Side-chain swaps in a minibinder against a Halanaerobium diphosphokinase

The target is 2-amino-4-hydroxy-6-hydroxymethyldihydropteridine diphosphokinase from Halanaerobium.

Target sequence: MKSVYLGLGSNIEPKVEYLKKAVEKLAAEPEIILEKTSSLYLTKAYGYQDQADFINAVVYLKTSLTPEKLLKTVLKIESDLGRVRNQKWGPRTIDIDILFYNKLEYQSQDLIIPHPEIKKRAFVLIPLIEVAADKLFIEDVSIKKWLQKLDYDQDEIKFYDEFPNINSNKK

Starting binder: SEQEALLAEARRLKGEGIRAIRDGKFTDESMDELQAEMDEIYDRLTGDSQDELSDLFHNFRKQFR

Every structure and every change in binding described here is a computational estimate, not a measurement.

The first step combines Ile18Met, Tyr42Trp and Ser54Asp, on binder helices 1, 2 and 3. Ile18 rests on target Ile112, Tyr42 lies against Lys88 and Trp89, and Ser54 touches Trp89 and hydrogen-bonds to Arg83 (throughout, residues numbered above 65 are the target's, the rest the binder's). This variant is predicted to bind more tightly than the start, and it becomes the parent, the design that receives further swaps. Met18 reaches along Gln109 to Ile112, Trp42 adds Gln87, and Asp54 forms salt bridges with Arg83 and Arg92 and a hydrogen bond to the Trp89 backbone. Broader packing and an acid beside arginines could both help.

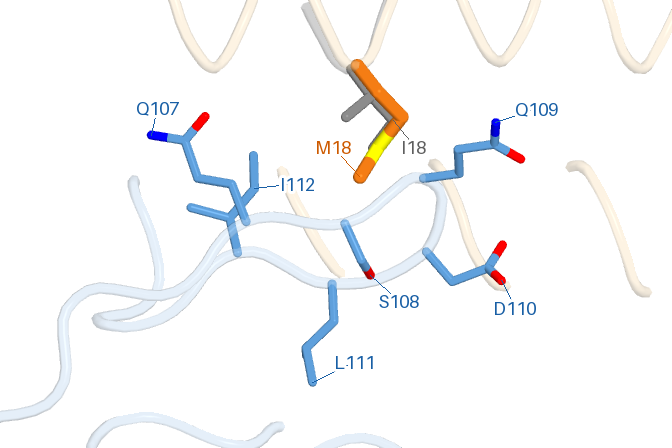
Ile18Met beside target Gln107 to Ile112, with the old side chain gray, the new one orange and the target blue. The close-ups each come from a single predicted structure, whose polar contacts are dashed; the discussion ignores those that don't recur across predictions.

Next come Asp54Val, Asp55His and Lys62Met on helix 3. Both aspartates pair with target Arg83 and Arg92, and Lys62 with Glu78 and Asp97. According to the structural model, the swaps sharply decrease binding, so the parent stays. No reliable bound arrangement emerges, plausibly because charge pairing is removed at both a basic and an acidic patch.

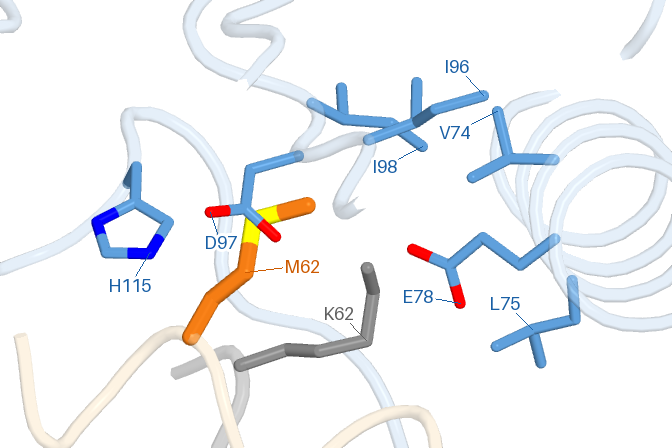
Lys62Met, overlaid on the parent's pose, near target Glu78 and Asp97.

Gly15Ala, Asp51Glu, Gln63Phe and Arg65Asp follow. Gly15 on helix 1 has no lasting contact. On helix 3, Asp51 pairs with target Arg83 and Arg85 and Gln63 bonds to the Ile112 backbone, while terminal Arg65 pairs with Asp95 and Asp97. The set is likely an improvement and is carried forward. Phe63 nestles against Asp110, Leu111, Ile112, His115 and Pro116, while the other new residues make faint contact at most. Covering this largely nonpolar patch may outweigh the lost salt bridges.

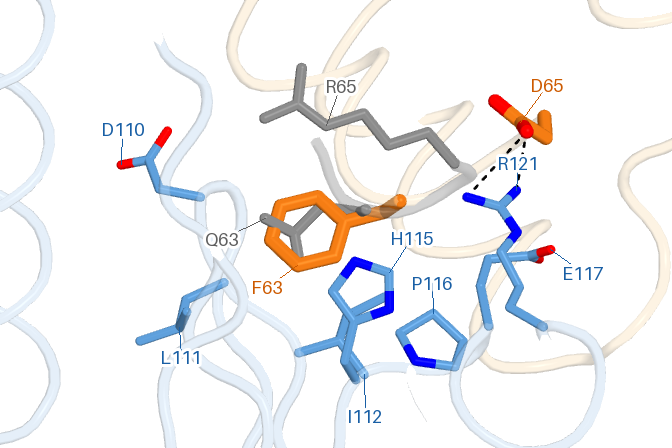
Gln63Phe and Arg65Asp with target Ile112, His115, Pro116, Glu117 and Arg121.

Here Arg22Ala, Asp54Leu, Asn59Met and Phe63Lys are examined. Arg22 on helix 1 touches target Gln107, Asp54 pairs with Arg92, Asn59 on helix 3 bonds to the Asp110 backbone, and Phe63 covers the Ile112 patch. Predicted binding is greatly diminished, and the swaps are dropped. The binder shifts, Leu54 cannot form the salt bridge, and Lys63 only grazes Pro116. The likely fault is a nonpolar group where charge fits, and the reverse.

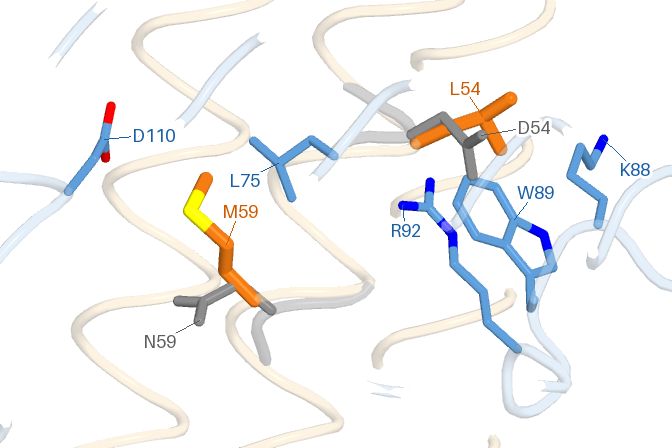
Asp54Leu and Asn59Met near target Leu75, Trp89, Arg92 and Asp110, with the parent overlaid on the new pose.

Lys14Leu and Arg22Lys alter helix 1, where Lys14 pairs with target Asp110 and Arg22 leans on Gln107. As modelled, the variant may well bind more tightly than the parent, which it replaces. Leu14 merely brushes Gln109, while Lys22 keeps Gln107 and adds Ile112. That packing may help, but the contacts do not clearly explain the gain.

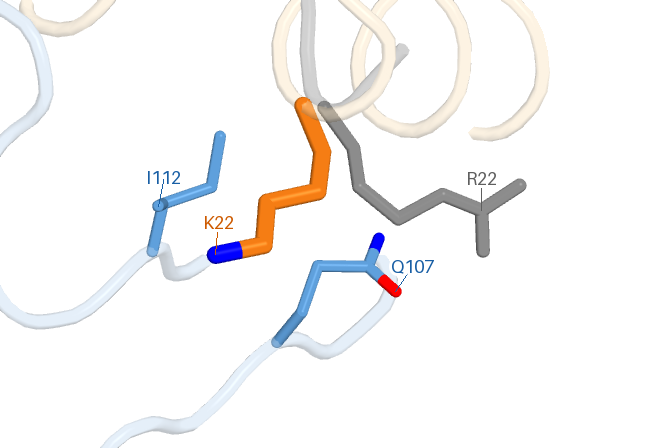
Arg22Lys beside target Gln107 and Ile112.

The next step makes Leu14His, Met18Ser and Phe63Asn. Leu14 sits by target Gln109, and Met18 and Phe63 both cover Leu111 and Ile112. In the model, binding decreases steeply, and the parent is kept. The variant cannot be placed with confidence; small polar residues probably leave the nonpolar patch uncovered.

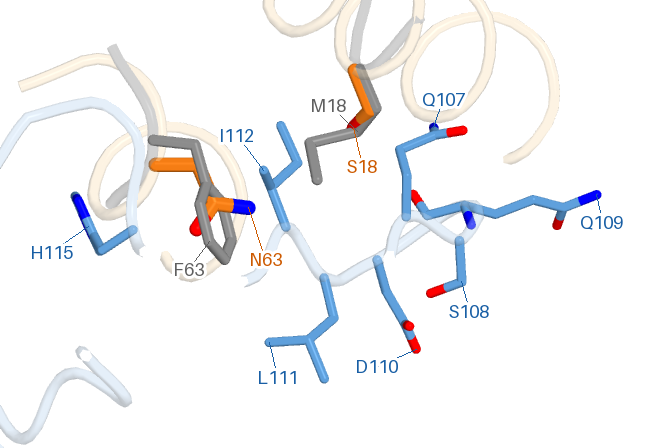
Phe63Asn and Met18Ser, overlaid on the parent's pose, near target Leu111, Ile112 and His115.

Met18Leu, Asp55Leu and Asn59Phe come next. Met18 spans target Gln109 to Ile112, Asp55 pairs with Arg83 and Arg92, and Asn59 meets Leu75 and Asp110. The trio is likely a major setback and is discarded. Leu18 loses Gln109, while Leu55 and Phe59 settle on the target helix around Leu75. New packing there apparently cannot repay the lost polar bonds and the loosening of binder Ile21 from Ile112 and Pro116.

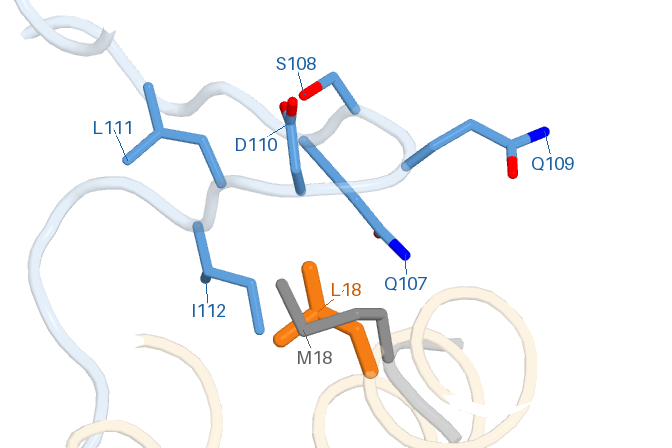
Met18Leu alongside target Gln107 to Ile112.

This step examines Trp42Phe, Asp54Gln and Phe63Gln. Trp42 lies on target Lys88 and Trp89, Asp54 bridges Arg83 and Arg92, and Phe63 covers the Ile112 patch. Computed binding is much diminished, so the parent stands. Phe42 keeps the same partners, but Gln54 trades salt bridges for hydrogen bonds and Gln63 only skims the patch, making the glutamines the likelier culprits.

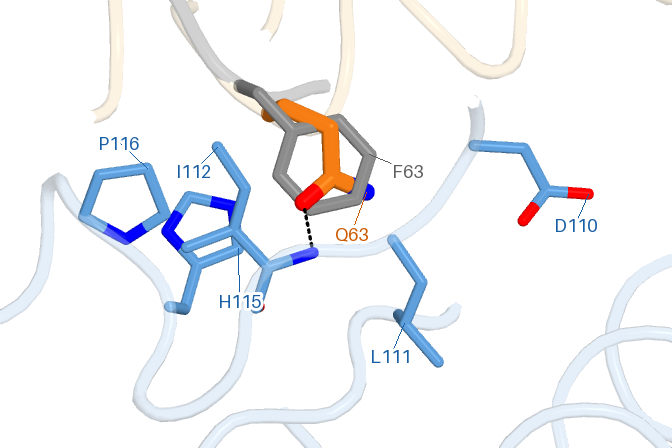
Phe63Gln facing target Leu111, Ile112, His115 and Pro116.

Asp54Gln and Phe63Gln now join Glu51Asp, at a position that pairs with target Arg85 in the current parent. This variant is expected to bind far less tightly and is set aside. Asp51 pairs with Arg83, Gln54 just rests on Trp89, and Gln63 bonds to the Ile112 backbone. With Trp42 intact, suspicion again falls on the glutamines, though their effects remain entangled.

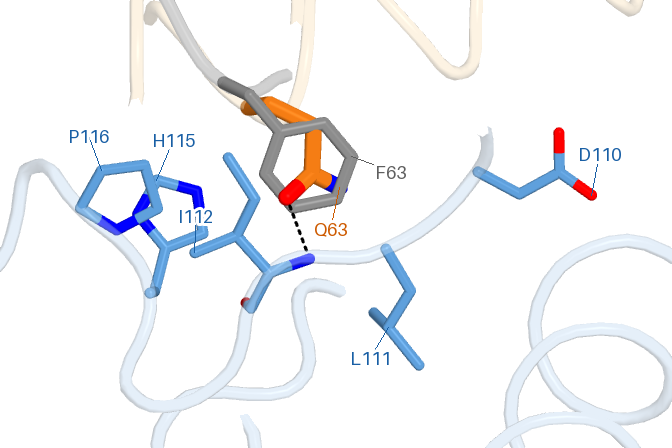
Phe63Gln near target Asp110 to Ile112, His115 and Pro116.

Met38Val on helix 2 accompanies His58Glu and Arg61Met on helix 3. Met38 presses on target Trp89, Arg61 grazes it, and His58 bonds to Glu78 while touching Arg92. According to the model, the swaps strongly decrease binding, and none is kept. Glu58 pairs with Arg83 and Arg92, but Asp54 loses its bonds to Arg92 and the Trp89 backbone. The added acid may compete with the existing one.

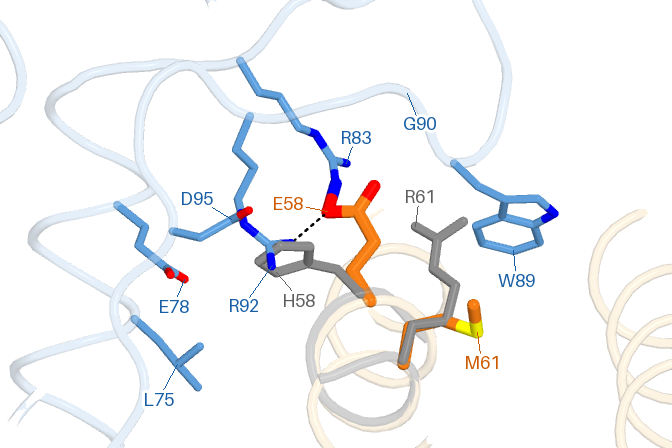
His58Glu and Arg61Met among target Glu78, Arg83, Trp89 and Arg92.

Arg61Lys and Phe63Tyr change the light contact with target Trp89 and the ring on the Ile112 patch. The pair is likely a setback, leaving the parent in place. Both residues keep their partners, although Ile21 loses Pro116 and Asp54 its bond to the Trp89 backbone. The hydroxyl may suit the patch poorly, but the contacts offer no clear explanation.

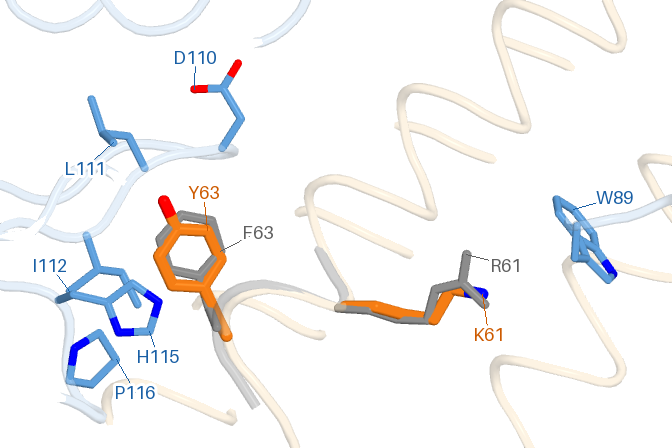
Phe63Tyr and Arg61Lys with target Trp89, Ile112 and Pro116.

Now consider Arg19Lys, Gln35Ser, Trp42Ala and Asp54Pro. Arg19 on helix 1 brushes target Gln107, and Gln35 on helix 2 brushes Trp89, while Trp42 and Asp54 grip the Trp89 loop. Predicted binding is diminished, and the parent remains. Ser35, Ala42 and Pro54 make no persistent contact. Alanine is presumably too short, and proline lacks the charge and may strain the helix.

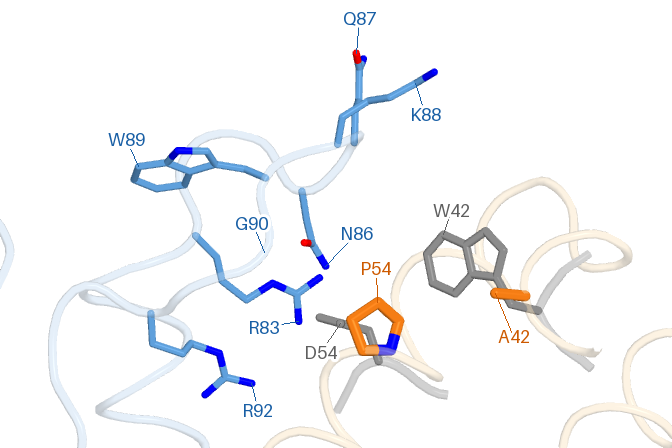
Asp54Pro and Trp42Ala beside target Arg83, Lys88, Trp89 and Arg92.

Arg61Tyr and Phe63Leu revisit the residues at the edge of target Trp89 and on the Ile112 patch. The variant is predicted to bind much less tightly than the parent and is dropped. With no trustworthy pose, the cause is uncertain: leucine may not replace a flat ring, or tyrosine may crowd its surroundings.

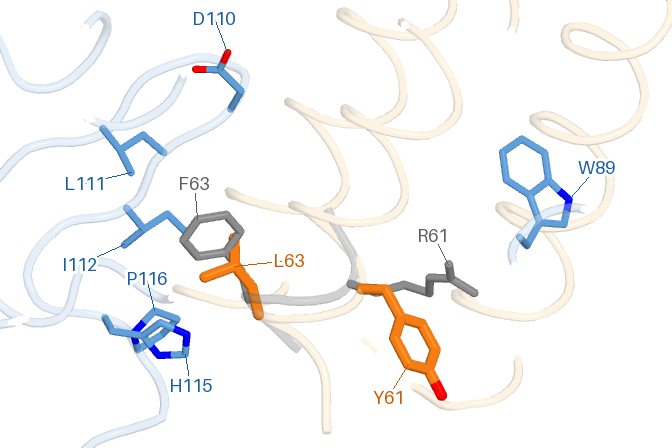
Phe63Leu and Arg61Tyr, overlaid on the parent's pose, near target Trp89 and Ile112.

Another step combines Met18Leu, Asp54Thr, His58Phe and Lys62Leu. Met18 lines target Gln109 to Ile112, Asp54 holds Arg83 and Arg92, and His58 and Lys62 share Glu78. Modelled binding decreases severely, so the parent stays. No convincing complex forms, perhaps because helix 3 loses polar partners for a highly charged surface.

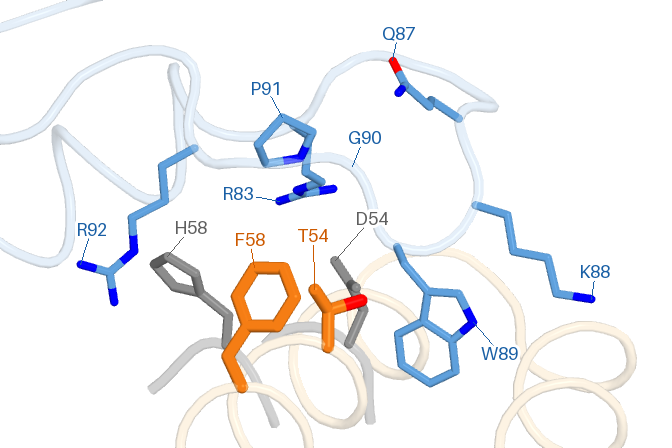
Asp54Thr and His58Phe, overlaid on the parent's pose, near target Arg83, Trp89 and Arg92.

Ile21Leu, Met38Phe and Phe63Tyr follow. Ile21 on helix 1 shares target Ile112 and Pro116 with Phe63, and Met38 touches Trp89. The set is likely a large setback and is not kept. Phe38 still meets Trp89, but Leu21 loses steady contact, and Tyr63 gives up Leu111 while bonding to the Ile112 backbone. Shape seems to matter here as well as nonpolar character.

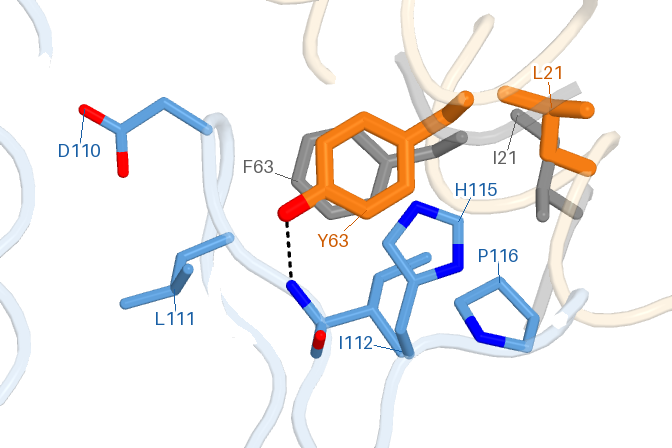
Phe63Tyr and Ile21Leu around target Leu111, Ile112 and Pro116.

Here the swaps are Leu14Phe, Lys62Leu, Phe63Leu and Asp65Lys. Leu14 brushes target Gln109, Lys62 pairs with Glu78 and Asp97, Phe63 covers its patch, and Asp65 sits near like-charged Glu117. Expected binding is greatly diminished, and the parent holds. Lys65 gains salt bridges to Asp95 and Asp97, but this apparently cannot offset Leu62 forming none and Leu63 reaching only Pro116.

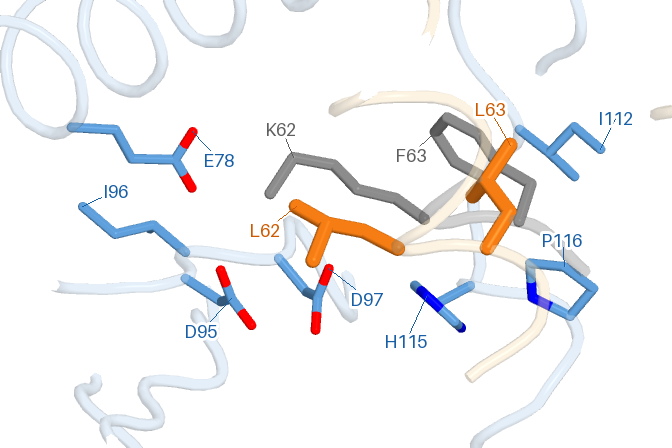
Lys62Leu and Phe63Leu with target Glu78, Asp97, His115 and Pro116.

Phe63Gln and Asp65Arg restore starting residues in place of the ring on target Ile112 and the acid near Glu117. As modelled, the variant may well bind less tightly than the parent, and it is set aside. Gln63 bonds to the Ile112 backbone, and Arg65 regains Asp95 and Asp97. Since charge pairing looks better, losing the ring is the more plausible cause.

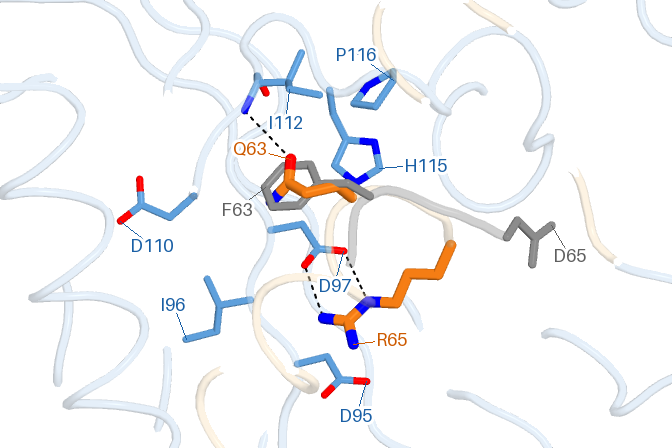
Phe63Gln and Asp65Arg near target Asp95, Asp97, Ile112 and Pro116.

The best design is the parent from the fifth step, predicted to bind far better than the start, with a confidently modelled interface. It carries Lys14Leu, Gly15Ala, Ile18Met, Arg22Lys, Tyr42Trp, Asp51Glu, Ser54Asp, Gln63Phe and Arg65Asp.

Final binder: SEQEALLAEARRLLAEGMRAIKDGKFTDESMDELQAEMDEIWDRLTGDSQEELDDLFHNFRKFFD

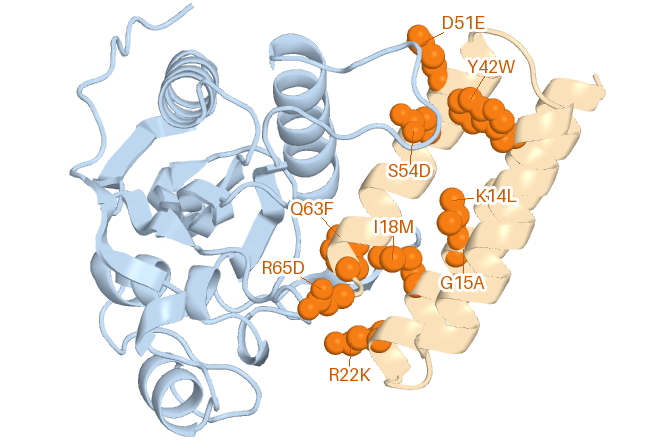
The final complex, with the target pale blue, the binder pale orange and side chains that differ from the start as orange spheres.

Because swaps always come in groups, each position's preference is an inference. On the target's nonpolar patch of Leu111, Ile112 and Pro116, the predictions favor binder Phe63, supported by Met18 and Ile21. Around target Trp89 they favor bulky nonpolar side chains, as in Met38, Trp42, Leu53 and Phe57, with Asp39 and Asp43 facing target Lys88. They also favor matched charges along helix 3: Asp54 and Asp55 for target Arg83 and Arg92, and Lys62 for Glu78 and Asp97, with His58 hydrogen-bonding to Glu78. They argue against neutralizing those charges for extra packing, adding an acid at position 58, or replacing Phe63 with a polar residue, leucine or even tyrosine.